Strand pairing and side-chain fit in a minibinder for RecN

A site built from β-strands poses a double chemical problem: its backbone needs hydrogen-bond partners, while the greasy and charged side chains around it need compatible neighbors. The target here was such a site, bordered by helices, on the DNA repair protein RecN from Sphaerochaeta sp., possibly a single domain of it. All structures were modeled, and every effect on binding is a prediction drawn from them.

Target sequence: MLRSKRREAAQRLQREVEERLKSLGMKEARFSILFQEIEPGPSGADEVSFAICANPGLPMRSIKDVASGGELSRIMLAVKTSLAESDSIPTLIFDEVDAGIGGSVALSVAQQLVHLGRTHQVIVITHLASIASKADTQFVVSKDIRNQMSYSTIRIVKGSERQKEIARMLSGDDNSPESLEHAKKLLQETP

Starting 65-residue binder: DEERLYVVIFNNNEGIEYVGSEPVPPEDGDTYSVILILKTKYEDGSETYVRIEITFRRRRRRRRR

Backbone model:
């Protein structure tokens, strides 16, 4: 009874996640929601897990067993976006969502992050200007050395300073007039 | 690249505000951490400060050539 309704909801979620994964550069990925009976406890009688097959011919694997990387991050983005209206968690963090991608896939990632940001505070670590330029707030993480020890610090960048950082993300050179103009255009192209 | 890392926030400004950050000493040579301090404002006017520690694992460097 409850399992039947959960199964129907899971199938809708599966289809939605798979569709989003296609736009994130994983056109052949399959996503499944697995129910496993467990002994009754604080979490109830069933355990739910997610499984992914990124390529045809490979076995389905639990996403917990997938090696850390860009595909796992994009899978989680698709899942969280599909659950956004029912998810009460206010802040989400994504790392490596930009790994191994560029061009139109990076734009699709950026658009999904903007959409998820309508209902959540979405914190993303990225090296791609096309993603960073769509965000509302940008920070630079820097390495400071004190007494031969390395420390990480973070600071916000705004206005022309942000434009320079976007230009650096585009070409590694924040003094190039071409890179600065490209960064300006990216920052003016709001979703 | 690994010389500079960027953190960005996608947010429609619904009650969460960046307040500051704390530097973090490294745990090992491949790990970077920062602490973001955010302020969450609730509907009753109360405010809570949230510390979020973000850990980056340094991947092997891609060629820059």
């Amino acid at each position: 009874m409850l399992r039947s309704k959960r199964r129907e909801a899971a199938q809708r979620l599966q289809r939605e996640v798979e569709e989003r994964l296609k736009s994130l550069g994983m056109k052949e990925a399959r996503f499944s929601i697995l129910f496993q009976e467990i002994e009754p406890g604080p979490s109830g009688a069933d355990e739910v897990s997610f499984a992914i097959c990124a390529n045809p011919g490979l076995p389905m694997r639990s996403i917990k067993d997938v090696a850390s990387g860009g595909e796992l991050s994009r899978i989680m983005l698709a899942v969280k976006t599909s659950l956004a209206e029912s998810d009460s968690i206010p802040t989400l963090i994504f790392d490596e969502v930009d790994a191994g991608i560029g061009g139109s896939v990076a734009l699709s990632v950026a658009q999904q992050l903007v959409h998820l940001g309508r209902t959540h505070q979405v914190i993303v670590i990225t090296h791609l200007a096309s993603i960073a330029s769509k965000a509302d707030t940008q920070f630079v993480v820097s390495k400071d050395i004190r007494n031969q020890m390395s420390y990480s610090t973070i600071r916000i960048v705004k206005g022309s300073e942000r434009q320079k950082e976007i230009a650096r993300m585009l070409s590694g050179d924040d003094n190039s007039p071409e890179s600065l103009e490209h960064a300006k255009k990216l920052l003016q192209e709001t979703p | 690249d690994e010389e500079r890392l960027y953190v960005v926030i996608f947010n429609n400004n619904e009650g969460i505000e960046y307040v500051g950050s704390e530097p973090v000493p490294p745990e090992d040579g491949d790990t970077y951490s920062v602490i973001l301090i955010l302020k969450t404002k609730y509907e009753d006017g109360s405010e809570t400060y949230v510390r979020i520690e973000i850990t980056f694992r340094r991947r092997r460097r891609r060629r820059r050539r």

The binder's first strand paired its backbone with target strands on both sides, one running from Val122 to Thr126 and the other through Phe139 and Val141. Each round was compared with the parent sequence, the best design up to that point.

The V8L + I16T form of the binder was predicted to grip the target about as tightly as the start. Binder Leu8 kept valine's backbone bond to target Val124 and its place against Thr126, Ala132, Ala135 and Gln138, suggesting room for a slightly larger hydrocarbon. On the second strand, Thr16 only grazed target Gln121, where isoleucine had rested. Neither mutation was kept.

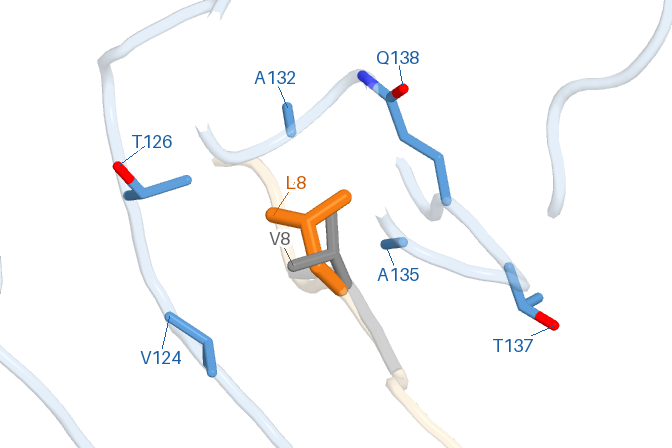
V8L beside target Val124, Thr126, Ala132 and Ala135, with the old side chain gray, the new one orange and target residues blue. In every panel, a dashed line is a polar contact in that particular model; the discussion ignores those that don't recur across predictions.

For I9N + P23S, the short version was little change in predicted binding. Binder Asn9 traded isoleucine's contacts with target Gln121, Ile123 and Phe139 for a hydrogen bond to Gln121, keeping its backbone bonds to Asp136 and Thr137. Position 23 stayed peripheral, the pose shifted, and the parent stood.

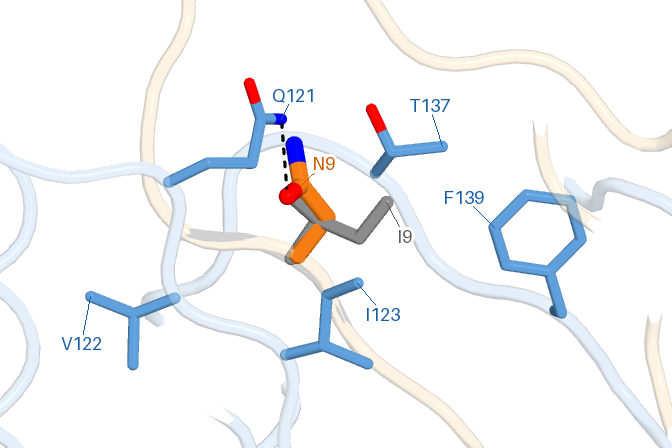
I9N with target Gln121, Ile123, Thr137 and Phe139.

The binder bearing L5S + V7G + R59G was expected to engage the target less tightly than the parent, and could not be placed reliably. Its former Leu5 had lain against target Val141, Val7 against Phe139 and Ile154, and Arg59 had formed a salt bridge with Glu96. Lost hydrophobic surface and a flexible glycine in mid-strand could both have contributed.

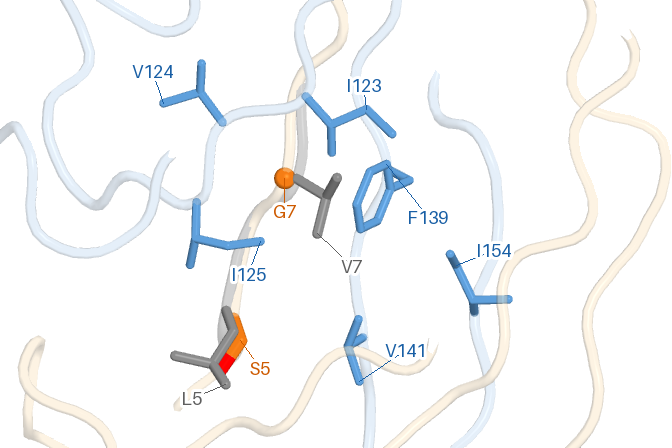
V7G and L5S near target Phe139, Val141 and Ile154.

Predicted affinity after Y6N improved greatly. Binder Tyr6 had leaned on target Val140, Glu165 and Met169, hydrogen-bonding to Glu165. Asn6 retained that bond, the Met169 contact and the backbone bond to Thr126, and added a hydrogen bond to Gln138. A compact amide, able both to donate and to accept, apparently suited this partly polar recess better than a ring. This became the parent sequence.

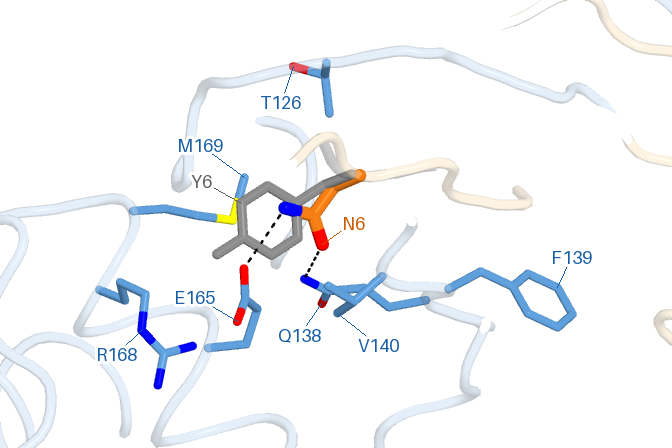
Y6N among target Thr126, Gln138, Glu165 and Met169.

The E3I variant was predicted to bind less strongly. Binder residue 3 kept its backbone bond to target Lys143, but its side chain moved from that lysine to Ile145, and binder Tyr32 lost its hold on target Ser150 through Ser152. A polar side chain may be the better neighbor for the lysine.

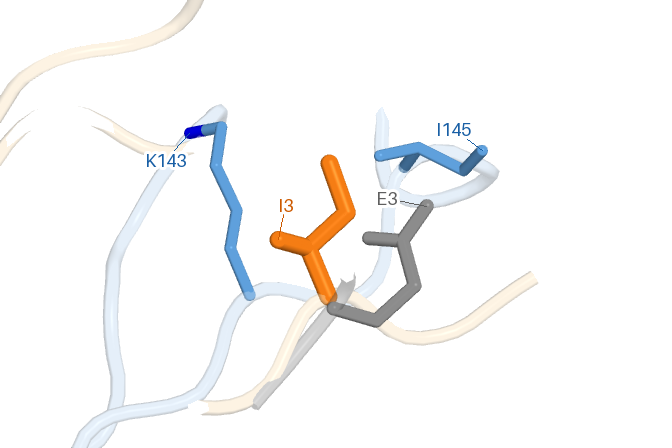
E3I beside target Lys143 and Ile145.

The R4Y + L5S + I9V form gripped less tightly in the prediction. Binder Arg4 had formed a salt bridge with target Glu165, though close to the like charges of Arg155 and Arg168. Tyr4 shed both attraction and repulsion, resting on Ser142 and Arg168. Ser5 kept its backbone bond to target Val141, while Val9 exchanged Ile123 for Gln121. No single mutation could be blamed.

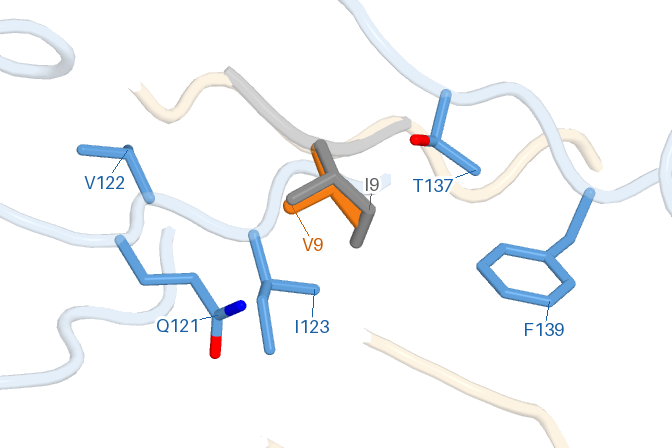
I9V with target Gln121, Ile123, Thr137 and Phe139.

For R4Y + I52V + R59D, the forecast was much worse binding. The salt bridge to target Glu165 again disappeared, and the shorter Val52, on the binder's fourth strand, still reached target Ile123 but no longer Ile125. Binder position 59 had no lasting contact with either charge.

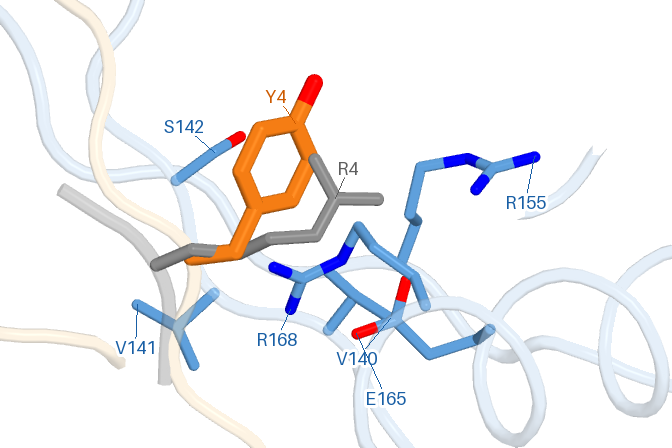
R4Y near target Val140, Glu165 and Arg168.

The binder bearing R4Y + Y18F was predicted to engage far less tightly than the parent. Its Tyr4 again lacked the salt bridge, while Phe18, on the second strand, added target Phe139 to an existing contact with Ile154. Binder Val50 drew away from target Ile93 and Ile123, but these changes did not clearly explain so large a drop.

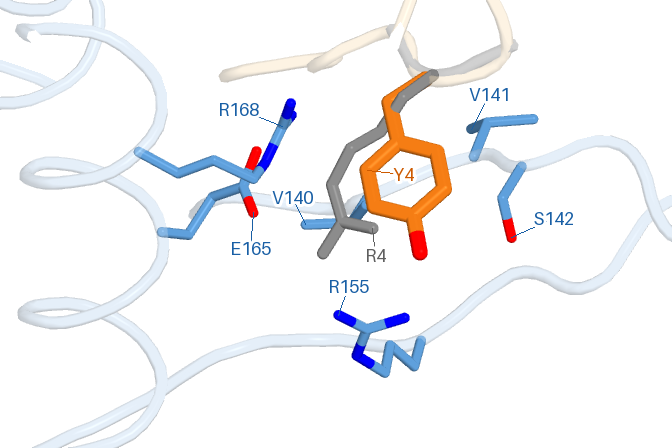
R4Y near target Ser142, Glu165 and Arg168.

Computed affinity after R4Y + N6Y + I9V fell sharply. Restoring the binder's Tyr6 removed the hydrogen bond to target Gln138, Tyr4 touched only Arg168, and Val9 kept just its backbone bonds. The result agreed with the earlier preference for asparagine, without isolating it.

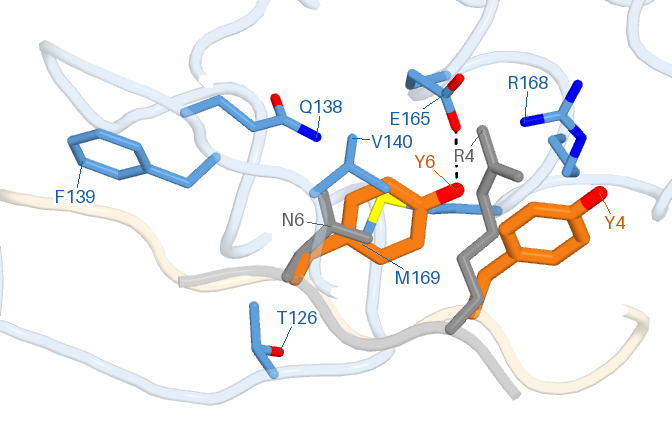
N6Y and R4Y around target Gln138, Val140, Glu165 and Arg168.

The I9V + I16V variant was expected to bind far less strongly. Binder Val9 gave up target Phe139 and gained Gln121, while Val16 settled against both. Nearby, binder Asn11 lost its hydrogen bonds to the backbone of target Gly117 and His120, so the cost may have lain in the loop after the first strand.

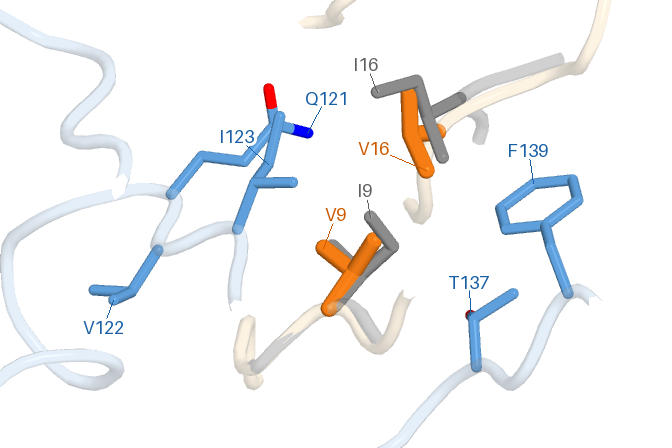
I9V and I16V by target Gln121, Ile123 and Phe139.

The F10A form was predicted to grip far less tightly, and no dependable placement emerged. Binder Phe10 had filled a largely hydrophobic pocket lined by target Leu113, Val114, Val124, Ile131, Lys134 and Ala135. A methyl group cannot occupy that volume, and this lone mutation marked the ring as a likely anchor.

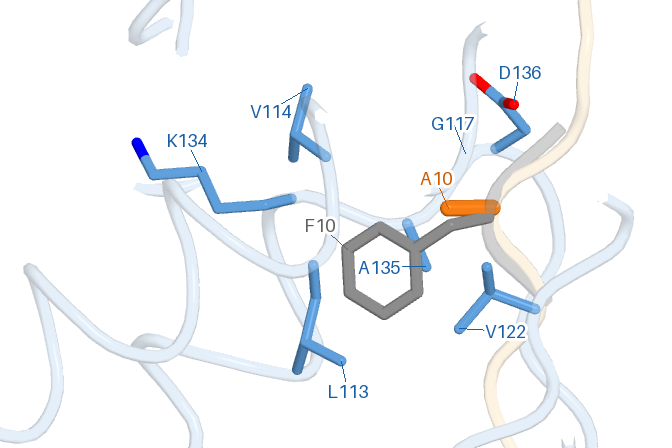
F10A facing target Leu113, Val114, Lys134 and Ala135.

For V8E + Y18V, the short version was much worse predicted binding, again with an uncertain pose. Glutamate at binder position 8 would bring a charge among target Val124, Ala132 and Ala135, where leucine had been tolerated, and burying a carboxylate is costly. Removing the binder's Tyr18 ring from target Ile154 may also have mattered.

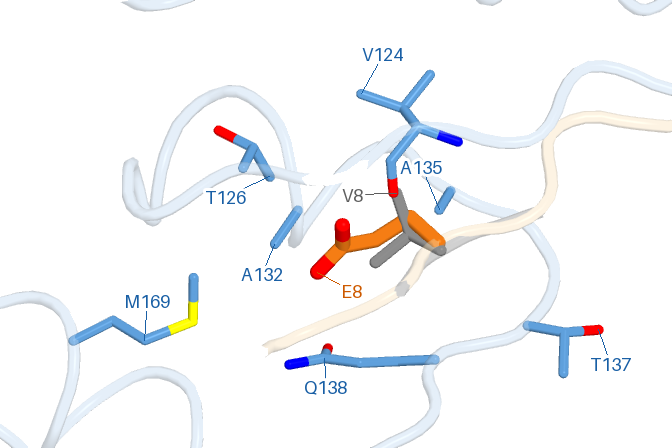
V8E among target Val124, Thr126, Ala132 and Ala135.

The binder bearing E3Q + I9V + L36M was expected to engage more tightly than the parent. Its Gln3 stayed polar and kept the backbone bond to target Lys143, while Val9 held Ile123 and Thr137 but released Phe139. On the binder's third strand, Met36 exchanged target Val141 for Phe139 and kept Ile154. The flexible methionine may have covered what valine vacated, although credit could not be divided. All three mutations entered the parent sequence.

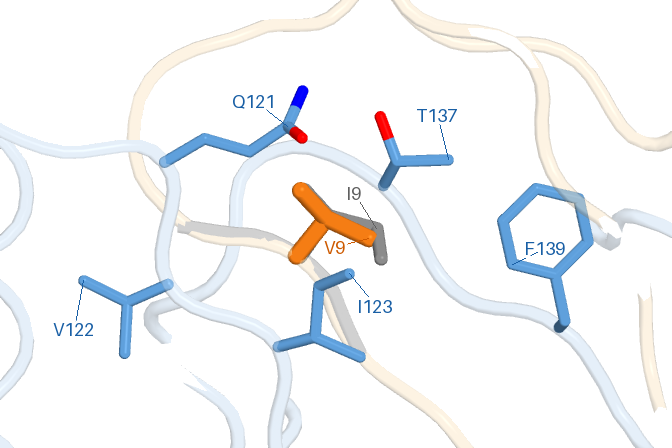
I9V next to target Ile123, Thr137 and Phe139.

Modeled affinity after L5M + R65L was greatly reduced. Binder Met5 preserved the backbone bond to target Val141, and the terminal residue made no persistent contact before or after. Binder Tyr32 slipped from target Ser150 and Ser152, but the contacts left the size of the loss unexplained.

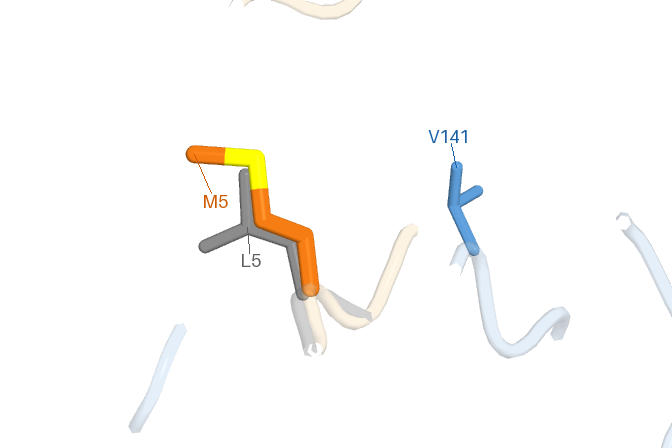
L5M beside target Val141.

The Y18M + R51H + R65A variant was computed to bind far less strongly. Binder Met18 touched target Phe139 and Ile154 just as tyrosine had, His51 lost only a glancing contact with Ile93, and position 65 remained unengaged. The interface offered no clear cause.

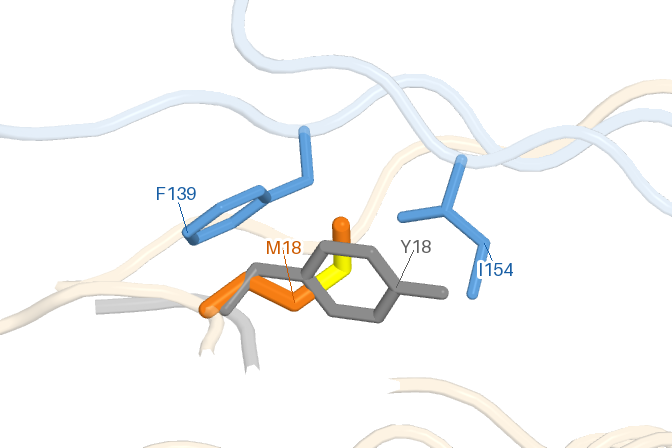
Y18M against target Phe139 and Ile154.

The P23E + T48E form was predicted to grip more tightly. Neither binder position had previously held the target. Glu23, on the second strand, now formed a salt bridge with target Lys143, lay against Tyr151 and hydrogen-bonded to both backbone and side chain of Ser152, while binder Tyr32 withdrew from that region. Glu48, on the fourth strand, hydrogen-bonded to target Thr91. Both carboxylates had found donors at the rim, a plausible source of the gain, and the pair joined the parent sequence.

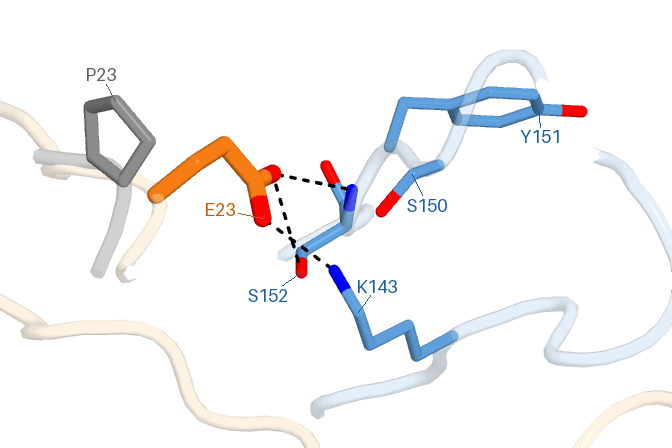
P23E with target Lys143, Tyr151 and Ser152.

For R4Y + I54V, the forecast was little change in binding. Binder Val54 maintained isoleucine's contact with target Val141, and Tyr4 again exchanged the Glu165 salt bridge for contact with Ser142 while staying against Arg168. Relief from the nearby arginines may have offset the lost attraction, which cautioned against blaming R4Y alone for the earlier declines. The parent was retained.

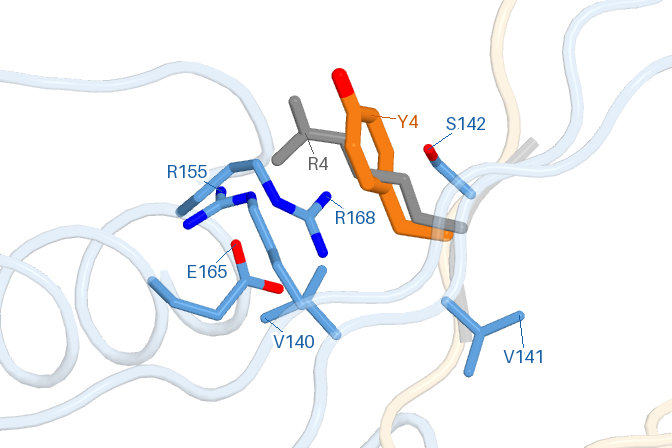
R4Y among target Ser142, Arg155, Glu165 and Arg168.

The best design carried E3Q + Y6N + I9V + P23E + L36M + T48E. It was predicted to bind far better than the start, with a confidently modeled interface.

Final sequence: DEQRLNVVVFNNNEGIEYVGSEEVPPEDGDTYSVIMILKTKYEDGSEEYVRIEITFRRRRRRRRR

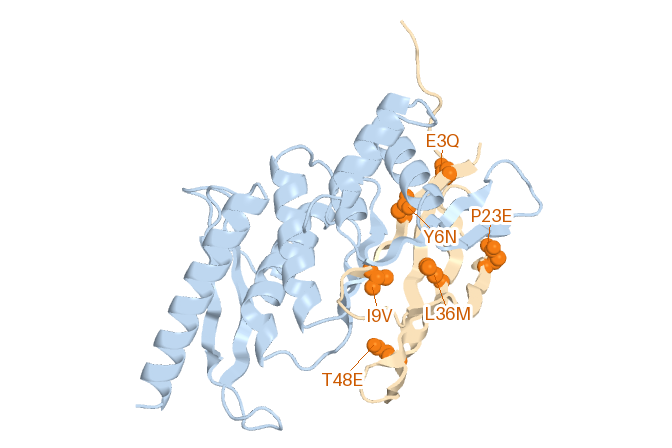
The final complex, with the target pale blue, the binder pale orange and side chains that differ from the start as orange spheres.

The predictions favored a binder whose residues 3 to 10 paired their backbone with the target's strands. Along that stretch, they favored a large hydrophobic ring at position 10 for the pocket by target Leu113 and Val114, a modest aliphatic group at 8, and a small amide at 6 for target Gln138 and Glu165. Binder positions 4 and 9 depended on context. Behind the strand, the best model covered target Phe139, Ile154 and Ile123 with binder Tyr18, Met36 and Ile52, and placed glutamates at 23 and 48 beside target Lys143 and Thr91. The predictions argued against alanine at binder position 10, tyrosine at 6 and isoleucine at 3 and, less certainly because other mutations accompanied them, against a charge at 8 or glycine at 7.